The target was a PTS EIIA type-2 domain-containing protein from an unclassified Phenylobacterium.

Target sequence: MLIRDILTERDIVLDVLATDKAAVLARAAILLARTAGADQQTIGEALVAREQTGSTGFGSGVAIPHALVGGISAPTACLLLLGQPVAYDAIDERPVDIALGLLWPKHDTRGFLPGLAQIARVMRSGRTRKLLRTAPTAAAALAYLDQKVEASAPQDADVRLAGQDLYLQYA

Starting nanobody, numbered sequentially along the chain: QVQLVESGGGLVQPRGSLRLSCAASGFTLFLYVVSWYRQAPGKEREMVSTINLLMGDTNYSDSVKGRFTISRDNAKNTVYLHMNSLKPEDTAVYYCNAKGPPGNPWGQGTQVTVSS

Structure prediction before any mutation:
Amino acid sequence: MLIRDILTERDIVLDVLATDKAAVLARAAILLARTAGADQQTIGEALVAREQTGSTGFGSGVAIPHALVGGISAPTACLLLLGQPVAYDAIDERPVDIALGLLWPKHDTRGFLPGLAQIARVMRSGRTRKLLRTAPTAAAALAYLDQKVEASAPQDADVRLAGQDLYLQYA
Amino acid sequence: QVQLVESGGGLVQPRGSLRLSCAASGFTLFLYVVSWYRQAPGKEREMVSTINLLMGDTNYSDSVKGRFTISRDNAKNTVYLHMNSLKPEDTAVYYCNAKGPPGNPWGQGTQVTVSS
């Protein structure tokens, strides 16, 4: 799965004003609801429930708020480029200014962990993060995400499902 | 069951090398920050190195920078500590820890002894 397969210009918002993590999750739910086929309240509750099991702030100013949701048939994404960094309890204790929201079908979780890995691989690029932070338009931001995508690194391939029960229970 | 198992410890001469492994079962390390700690007799446990497996960042304590390298193999669900230029001061039980949801499991440790 490539990010472009699940993300379009209309799913990207620049200069988002959000004062805290809850506001970031609420804005993600609004955008995700436009496409996902599940209602905004259901999406918002799922994102909050997942976040309560452990922060989705994965470091370097990036969060990937996500949840497994019933009633949708395909993965759905949004991208929030925050106007100001937000305290997020991220694993590196740094504030977040890039949030990529992700919903996955609850009853078909194949590819979920590899999909998260692919998003993280794109976000590991310091150049990509810098370009996103200064993107002049949603189209530019999308193009920066659609840069040369390397073949999956060995660390992203063959992600074992040994933790499926543990992780998927709270995702 | 969720488990971390360290291996690869042993007796080595000064300036020698070892590779420690931290293998996970019952969960995937992919979303975790994995850290190596060590504890010498009579001393407190200290951090040696960390790797953020999702975002790729690594960190090292000042005492091991330039000598130790942390790495991973996702296909084997394993993190490694490559230890080079070993010194008697590196003698300790080495532990791995995975920080992430749910819980923060620890391994039982592997002994590294550098002869004086």
């Amino acid at each position: 799965m490539l990010i472009r397969d699940i993300l379009t210009e209309r799913d990207i918002v620049l200069d988002v004003l959000a004062t805290d993590k809850a506001a970031v999750l609420a804005r993600a739910a609004i955008l995700l609801a436009r496409t996902a086929g599940a209602d905004q309240q259901t999406i918002g509750e799922a994102l909050v429930a997942r976040e309560q099991t452990g922060s989705t702030g994965f470091g370097s100013g990036v969060a990937i708020p996500h949840a497994l949701v019933g009633g949708i048939s395909a993965p759905t994404a949004c991208l929030l480029l925050l106007g100001q960094p937000v305290a997020y309890d991220a694993i590196d204790e740094r504030p977040v200014d890039i949030a990529l929201g992700l919903l996955w079908p609850k009853h078909d979780t194949r590819g979920f962990l590899p999909g998260l890995a692919q998003i993280a691989r794109v976000m590991r690029s310091g150049r990509t993060r810098k370009l996103l932070r200064t993107a002049p338009t949603a189209a530019a931001a999308l193009a920066y995400l659609d840069q040369k995508v390397e073949a999956s690194a060995p660390q992203d391939a063959d992600v074992r499902l040994a933790g499926q029960d543990l992780y998927l229970q709270y995702a | 069951q969720v488990q971390l198992v360290e291996s690869g410890g042993g007796l080595v001469q000064p300036r020698g090398s070892l590779r420690l492994s931290c293998a996970a079962s019952g969960f995937t390390l992919f979303l975790y920050v994995v850290s190596w700690y060590r504890q010498a007799p009579g001393k407190e446990r200290e951090m040696v190195s960390t790797i953020n497996l999702l975002m790729g960042d690594t960190n090292y304590s000042d005492s091991v920078k330039g000598r130790f390298t942390i790495s991973r193999d996702n296909a084997k669900n394993t993190v490694y500590l490559h230890m080079n230029s070993l010194k008697p001061e590196d003698t300790a039980v080495y532990y791995c820890n995975a920080k992430g949801p749910p819980g923060n499991p620890w391994g039982q440790g592997t002994q590294v002894t550098v002869s004086s």

Every judgement about binding here comes from scoring a predicted interface, so both structures and outcomes were computed rather than measured.

The first mutant was Phe30→Leu + Met55→Phe. In the parent, Phe30 of CDR1 rested on target Ala117, and Met55 of CDR2 lay against target Phe58, Val62 and Met123. The pair scored below the parent and was dropped. The mutant could not be placed reliably on the target, and the effects of shrinking one side chain and stiffening the other could not be separated.

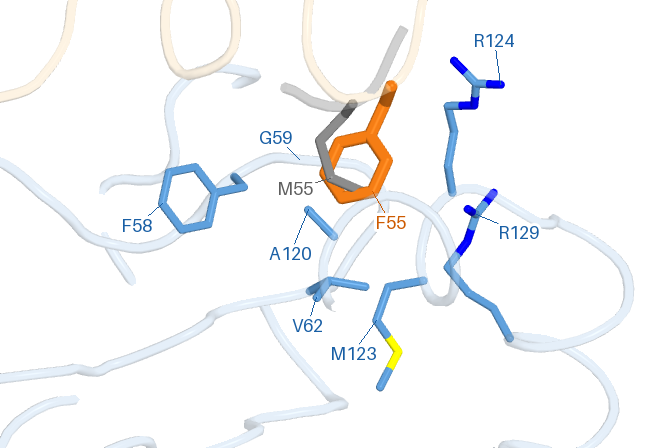
Met55→Phe is shown near target Phe58, Val62 and Met123, with the old side chain gray, the new one orange and target residues blue. The close-ups each come from a single predicted structure, whose polar contacts are dashed; the text follows the consensus of the predictions, so the two can differ.

Leu31→Ile + Leu54→Tyr changed the same two loops. Leu31 touched target Tyr167, while Leu54 sat against target Phe58 and Ala120 and hydrogen-bonded through its backbone to target Arg124. This was a poorer predicted binder, with no dependable pose. Either the shifted branch at 31 or a hydroxyl on the hydrophobic patch at 54 may have been responsible.

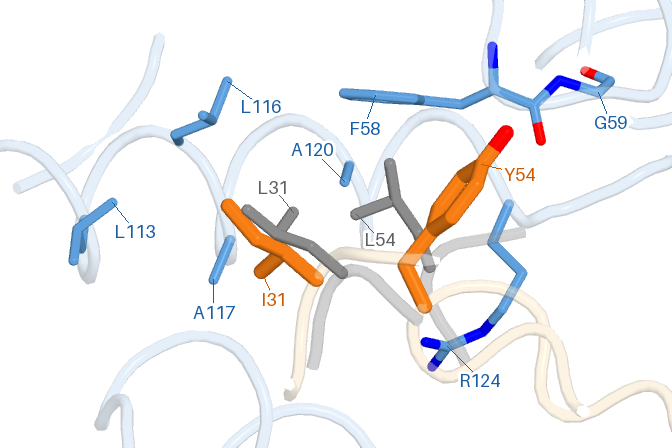
Leu31→Ile + Leu54→Tyr is shown with target Phe58, Leu116, Ala120 and Arg124.

Thr28→Ile + Phe30→Gly altered CDR1, where Thr28 grazed target Val159 and Gly163 and Phe30 met target Ala117. The mutant was inferior by the score, and its placement was uncertain. Both mutants that removed the ring at 30 had now fared worse, which hinted that it was useful, though neither tested it alone.

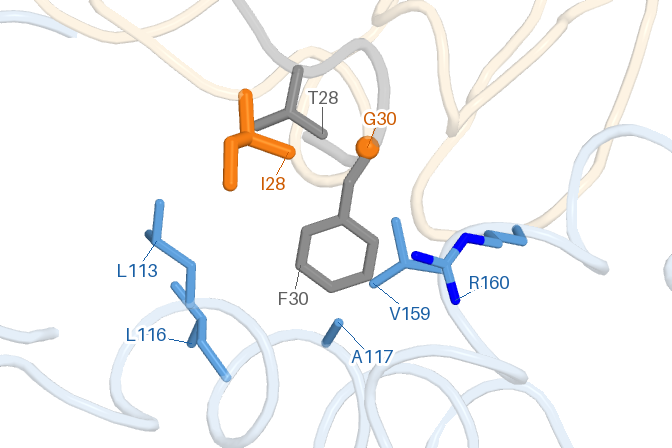
Thr28→Ile + Phe30→Gly is shown with target Leu116, Ala117 and Val159.

In Gly26→Thr + Leu54→Gln, the CDR1 glycine had only brushed target Ala162, Gly163 and Leu166, whereas the leucine had packed against target Phe58 and Ala120. The combination was expected to hurt, and no clear pose emerged. A polar amide was probably a poor match for the leucine's nonpolar neighbours, although the threonine may have contributed.

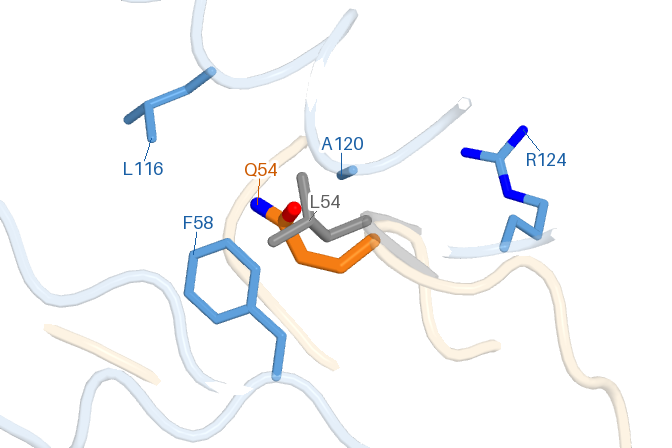
Leu54→Gln is shown with target Phe58, Leu116, Ala120 and Arg124.

Gly56→Asp replaced a CDR2 glycine in faint contact with target Arg124. It scored about level with the parent, which was retained. The aspartate leaned on that arginine without forming a salt bridge, and binder Arg72 lost its packing against target Gln155, so a small gain and a small loss may have cancelled.

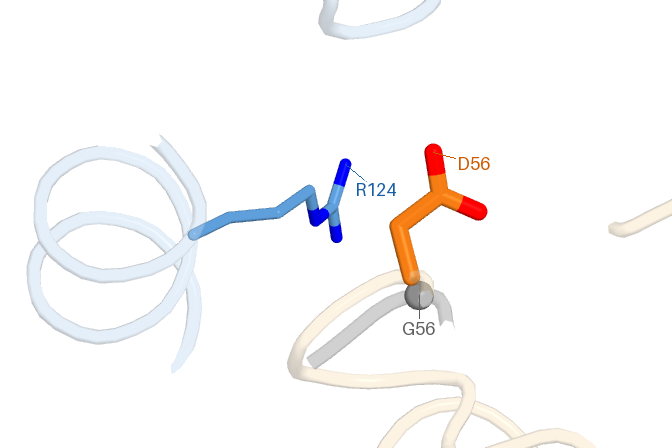
Gly56→Asp is shown beside target Arg124.

Gly100→Asp changed a CDR3 residue that had no consistent contact with the target. The result was a poorer predicted binder that could not be docked with confidence. Contacts did not explain this, but the loop may have needed glycine's small size or flexibility.

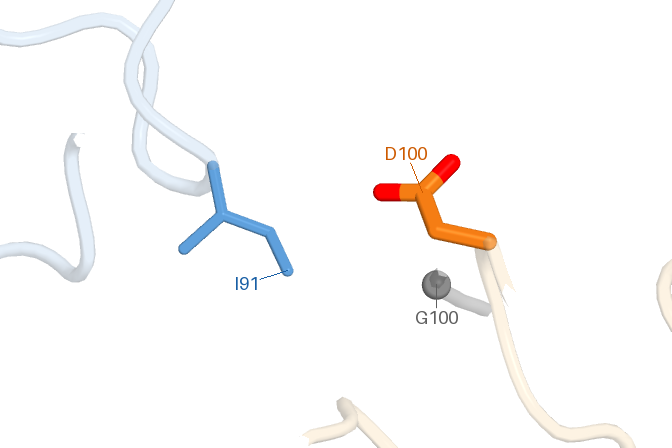
Gly100→Asp is overlaid on the parent's pose near target Ile91.

Leu31→Arg put a charge in place of the CDR1 leucine that touched target Tyr167. It scored below the parent and had no settled pose. As a single substitution, it suggested that this aromatic surface suited a hydrophobic side chain better than a long, charged one.

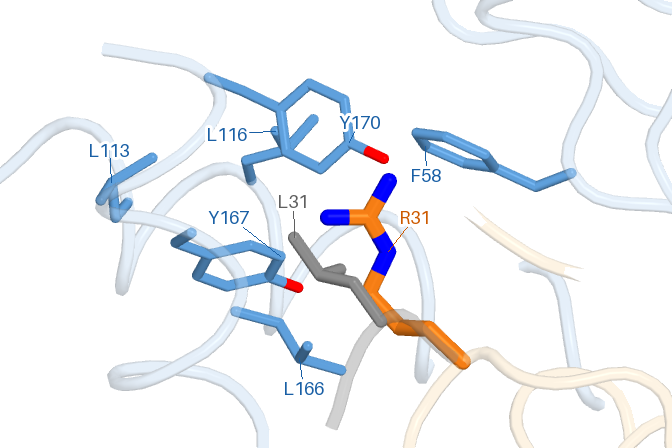
Leu31→Arg is shown with target Phe58, Leu166, Tyr167 and Tyr170.

Leu54→Arg made the same exchange in CDR2, at the contact with target Phe58 and Ala120. It too was inferior by the score, and its new contacts could not be assigned. Burying a charge on that patch, close to the like charge of target Arg124, was the likely cost.

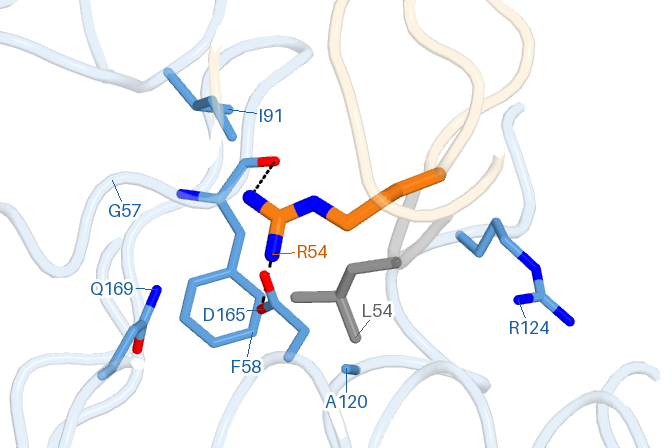
Leu54→Arg is shown with target Phe58, Ala120 and Arg124.

Met55→Phe + Pro102→Asp replaced the methionine lying on target Phe58, Val62 and Met123, along with a CDR3 proline resting on target Tyr170. Together they were expected to hurt, and the modelled complex was unreliable. Phenylalanine at 55 had appeared in two poorer mutants, but trading a proline–aromatic contact for a carboxylate could equally have explained this one.

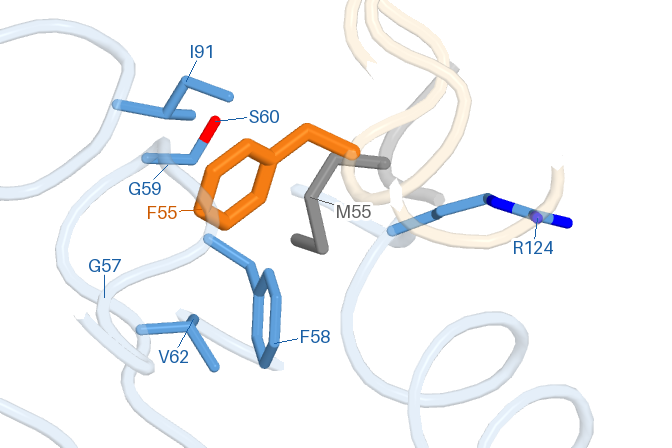
Met55→Phe is overlaid on the parent's pose near target Phe58, Gly59 and Val62.

Val33→Lys + Leu54→Phe changed a CDR1 valine that touched target Ile91 and the leucine on target Phe58 and Ala120. This mutant scored far above the parent and replaced it. Lys33 still packed against target Ile91. Phe54 kept the leucine's contacts, including the backbone hydrogen bond to target Arg124, and also reached target Ile64 and Leu116. Nearby, binder Phe30, Leu31 and Met55 gained contacts with target Ala120, Phe58 and Gly59, respectively.

A larger, wholly nonpolar ring plausibly filled the patch better, which would fit the poorer results with glutamine, arginine and hydroxyl-bearing tyrosine. Neither substitution was tested alone, however, so the gain belonged to the pair.

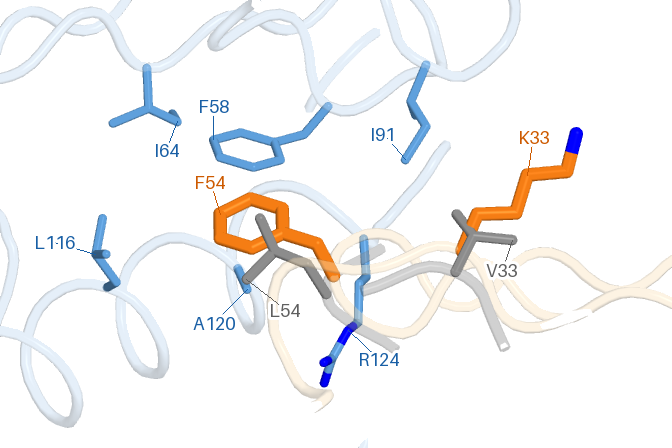
Val33→Lys + Leu54→Phe is shown with target Phe58, Ile64, Ile91, Leu116 and Ala120.

Gly26→Tyr came next, at a glycine that now lightly touched target Gln164, Asp165 and Leu166. It gave a better predicted binder and was carried forward. Tyr26 lay against target Leu166, and their backbones formed a hydrogen bond. The ring probably helped anchor this edge of CDR1. The earlier threonine offered less surface, but its effect had been confounded by glutamine at 54.

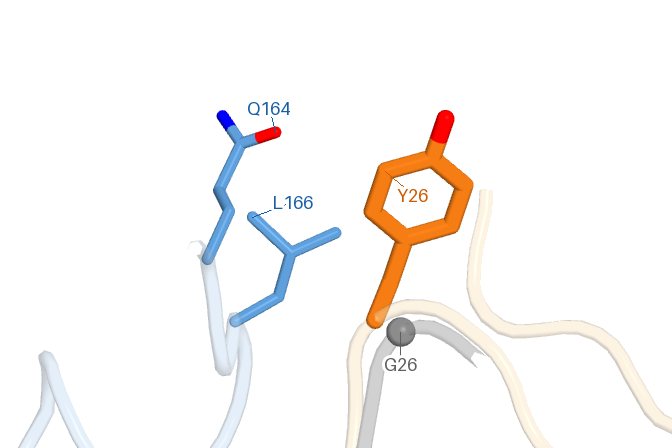
Gly26→Tyr is shown with target Gln164 and Leu166.

Leu53→His + Phe54→Asn altered adjacent CDR2 residues whose backbones both hydrogen-bonded to target Arg124. Phe54 also covered target Phe58, Ile64, Leu116 and Ala120. The mutant was far inferior by the score and lacked a trustworthy pose. A small amide was unlikely to replace the ring's hydrophobic packing, though the histidine's share was unknown.

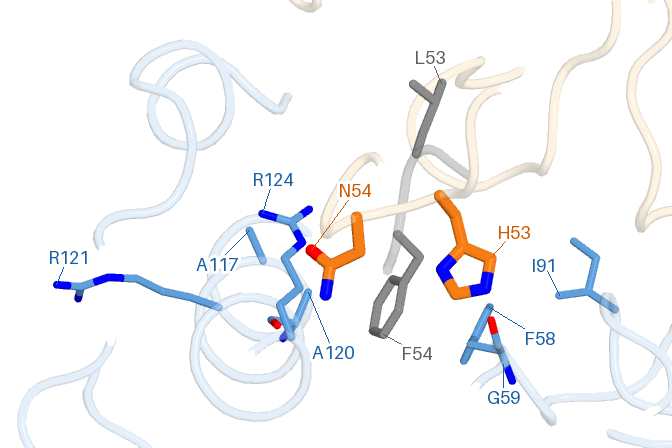
Leu53→His + Phe54→Asn is overlaid on the parent's pose near target Phe58, Ala120 and Arg124.

Phe27→Ala + Phe54→Lys replaced a CDR1 ring resting on target Tyr167 and the CDR2 ring in the patch around target Phe58. It was a far poorer predicted binder, with no well-defined position on the target. This again fitted a preference for nonpolar side chains at 54, although lost packing at 27 may also have mattered.

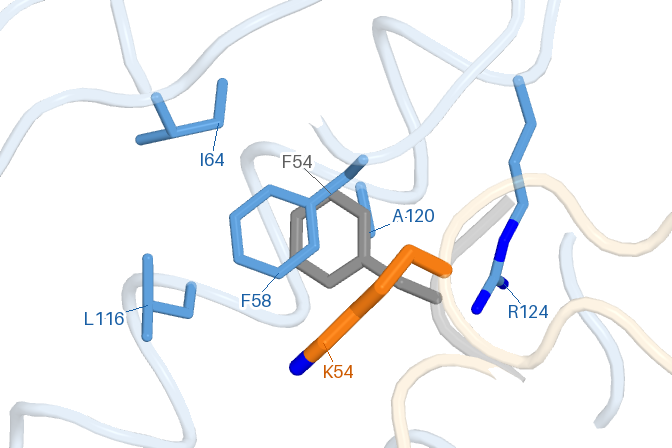
Phe54→Lys is overlaid on the parent's pose among target Phe58, Ile64, Leu116 and Ala120.

Gly56→Asp + Pro101→Gly revisited the glycine that skimmed target Arg124 and changed a CDR3 proline lying against target Arg50 and Gly54. The mutant was superior by the score and became the parent. Asp56 packed against target Arg124, while Gly101 made no lasting contact. Binder Val2 and Phe27 gained contacts with target Tyr170, and binder Leu31 with target Ala171. In exchange, binder Phe54 lost touch with target Leu116, and binder Met55 with target Met123.

A more flexible CDR3 may have let the binder settle against the target's C-terminus. The aspartate alone had made little difference, which pointed toward the glycine, but that test had used an earlier parent.

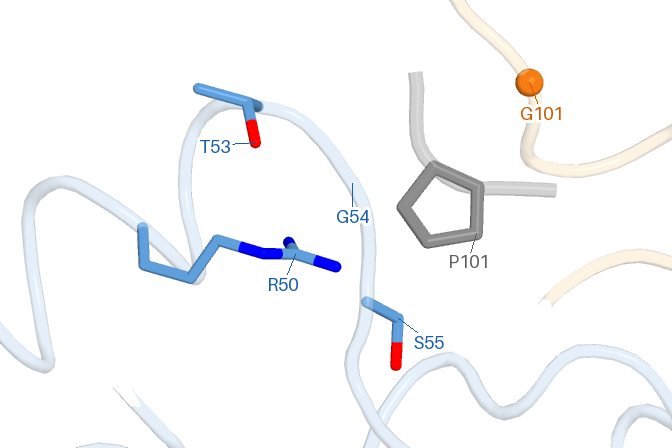
Pro101→Gly is shown with target Arg50, Thr53, Gly54 and Ser55.

Tyr32→Gln + Gly100→Ile replaced a CDR1 tyrosine hydrogen-bonded to the backbone of target Tyr170 and a CDR3 glycine that just reached target Ile91. It scored far below the parent and could not be positioned reliably. Glutamine may have been too short to keep the bond, and isoleucine, like aspartate before it, may have crowded or constrained CDR3.

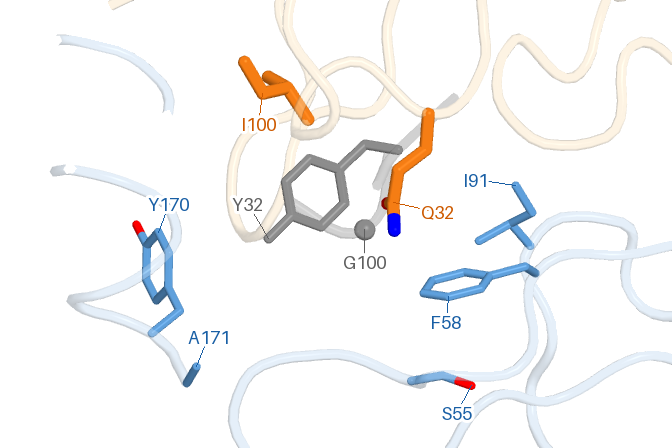
Tyr32→Gln + Gly100→Ile is overlaid on the parent's pose near target Ile91 and Tyr170.

The best design carried Gly26→Tyr + Val33→Lys + Leu54→Phe + Gly56→Asp + Pro101→Gly. It was a far better predicted binder than the starting nanobody, and its interface was modelled with confidence.

Final sequence: QVQLVESGGGLVQPRGSLRLSCAASYFTLFLYKVSWYRQAPGKEREMVSTINLFMDDTNYSDSVKGRFTISRDNAKNTVYLHMNSLKPEDTAVYYCNAKGGPGNPWGQGTQVTVSS

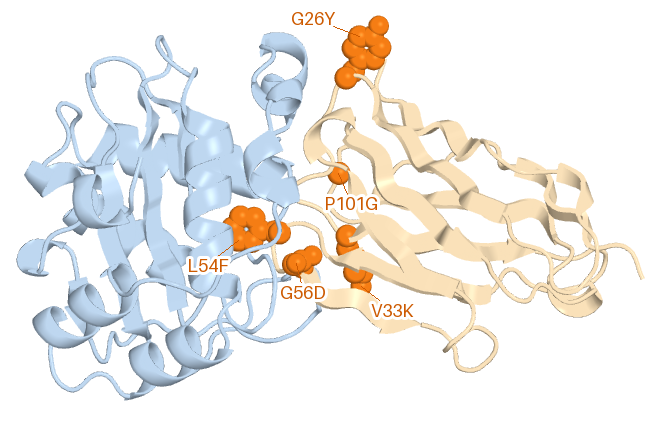
The whole final complex is shown with the target pale blue, the binder pale orange and the side chains that differ from the start as orange spheres.

Overall, the predictions favored a nonpolar centre, with binder Phe54 on target Phe58, Ile64 and Ala120. Alongside it, binder Phe30 covered target Leu116, Ala117, Ala120 and Val159, and binder Leu31 met target Phe58 and Ala171. The target's C-terminal stretch from Leu166 to Tyr170 suited aromatic residues at binder positions 26, 27 and 32, supported by Val2 and Pro102.

Polar contacts surrounded this centre. The binder backbone at 53 and 54 held target Arg124, and binder Asn52 bonded to the backbone of target Phe58. Framework Asn74 bonded to target Gln155 and Asp156, and binder Lys99 formed a salt bridge with target Glu93, although positions 52, 74 and 99 were never varied. Binder Lys33, Asp56 and Gly101, like Phe54, were favored as members of pairs.

The clearest things to avoid were arginine at binder position 31 or 54 and aspartate at 100. Paired substitutions argued less directly against other polar side chains at 54, bulk at 100, phenylalanine at 55, and removal of the rings at 27, 30 and 32.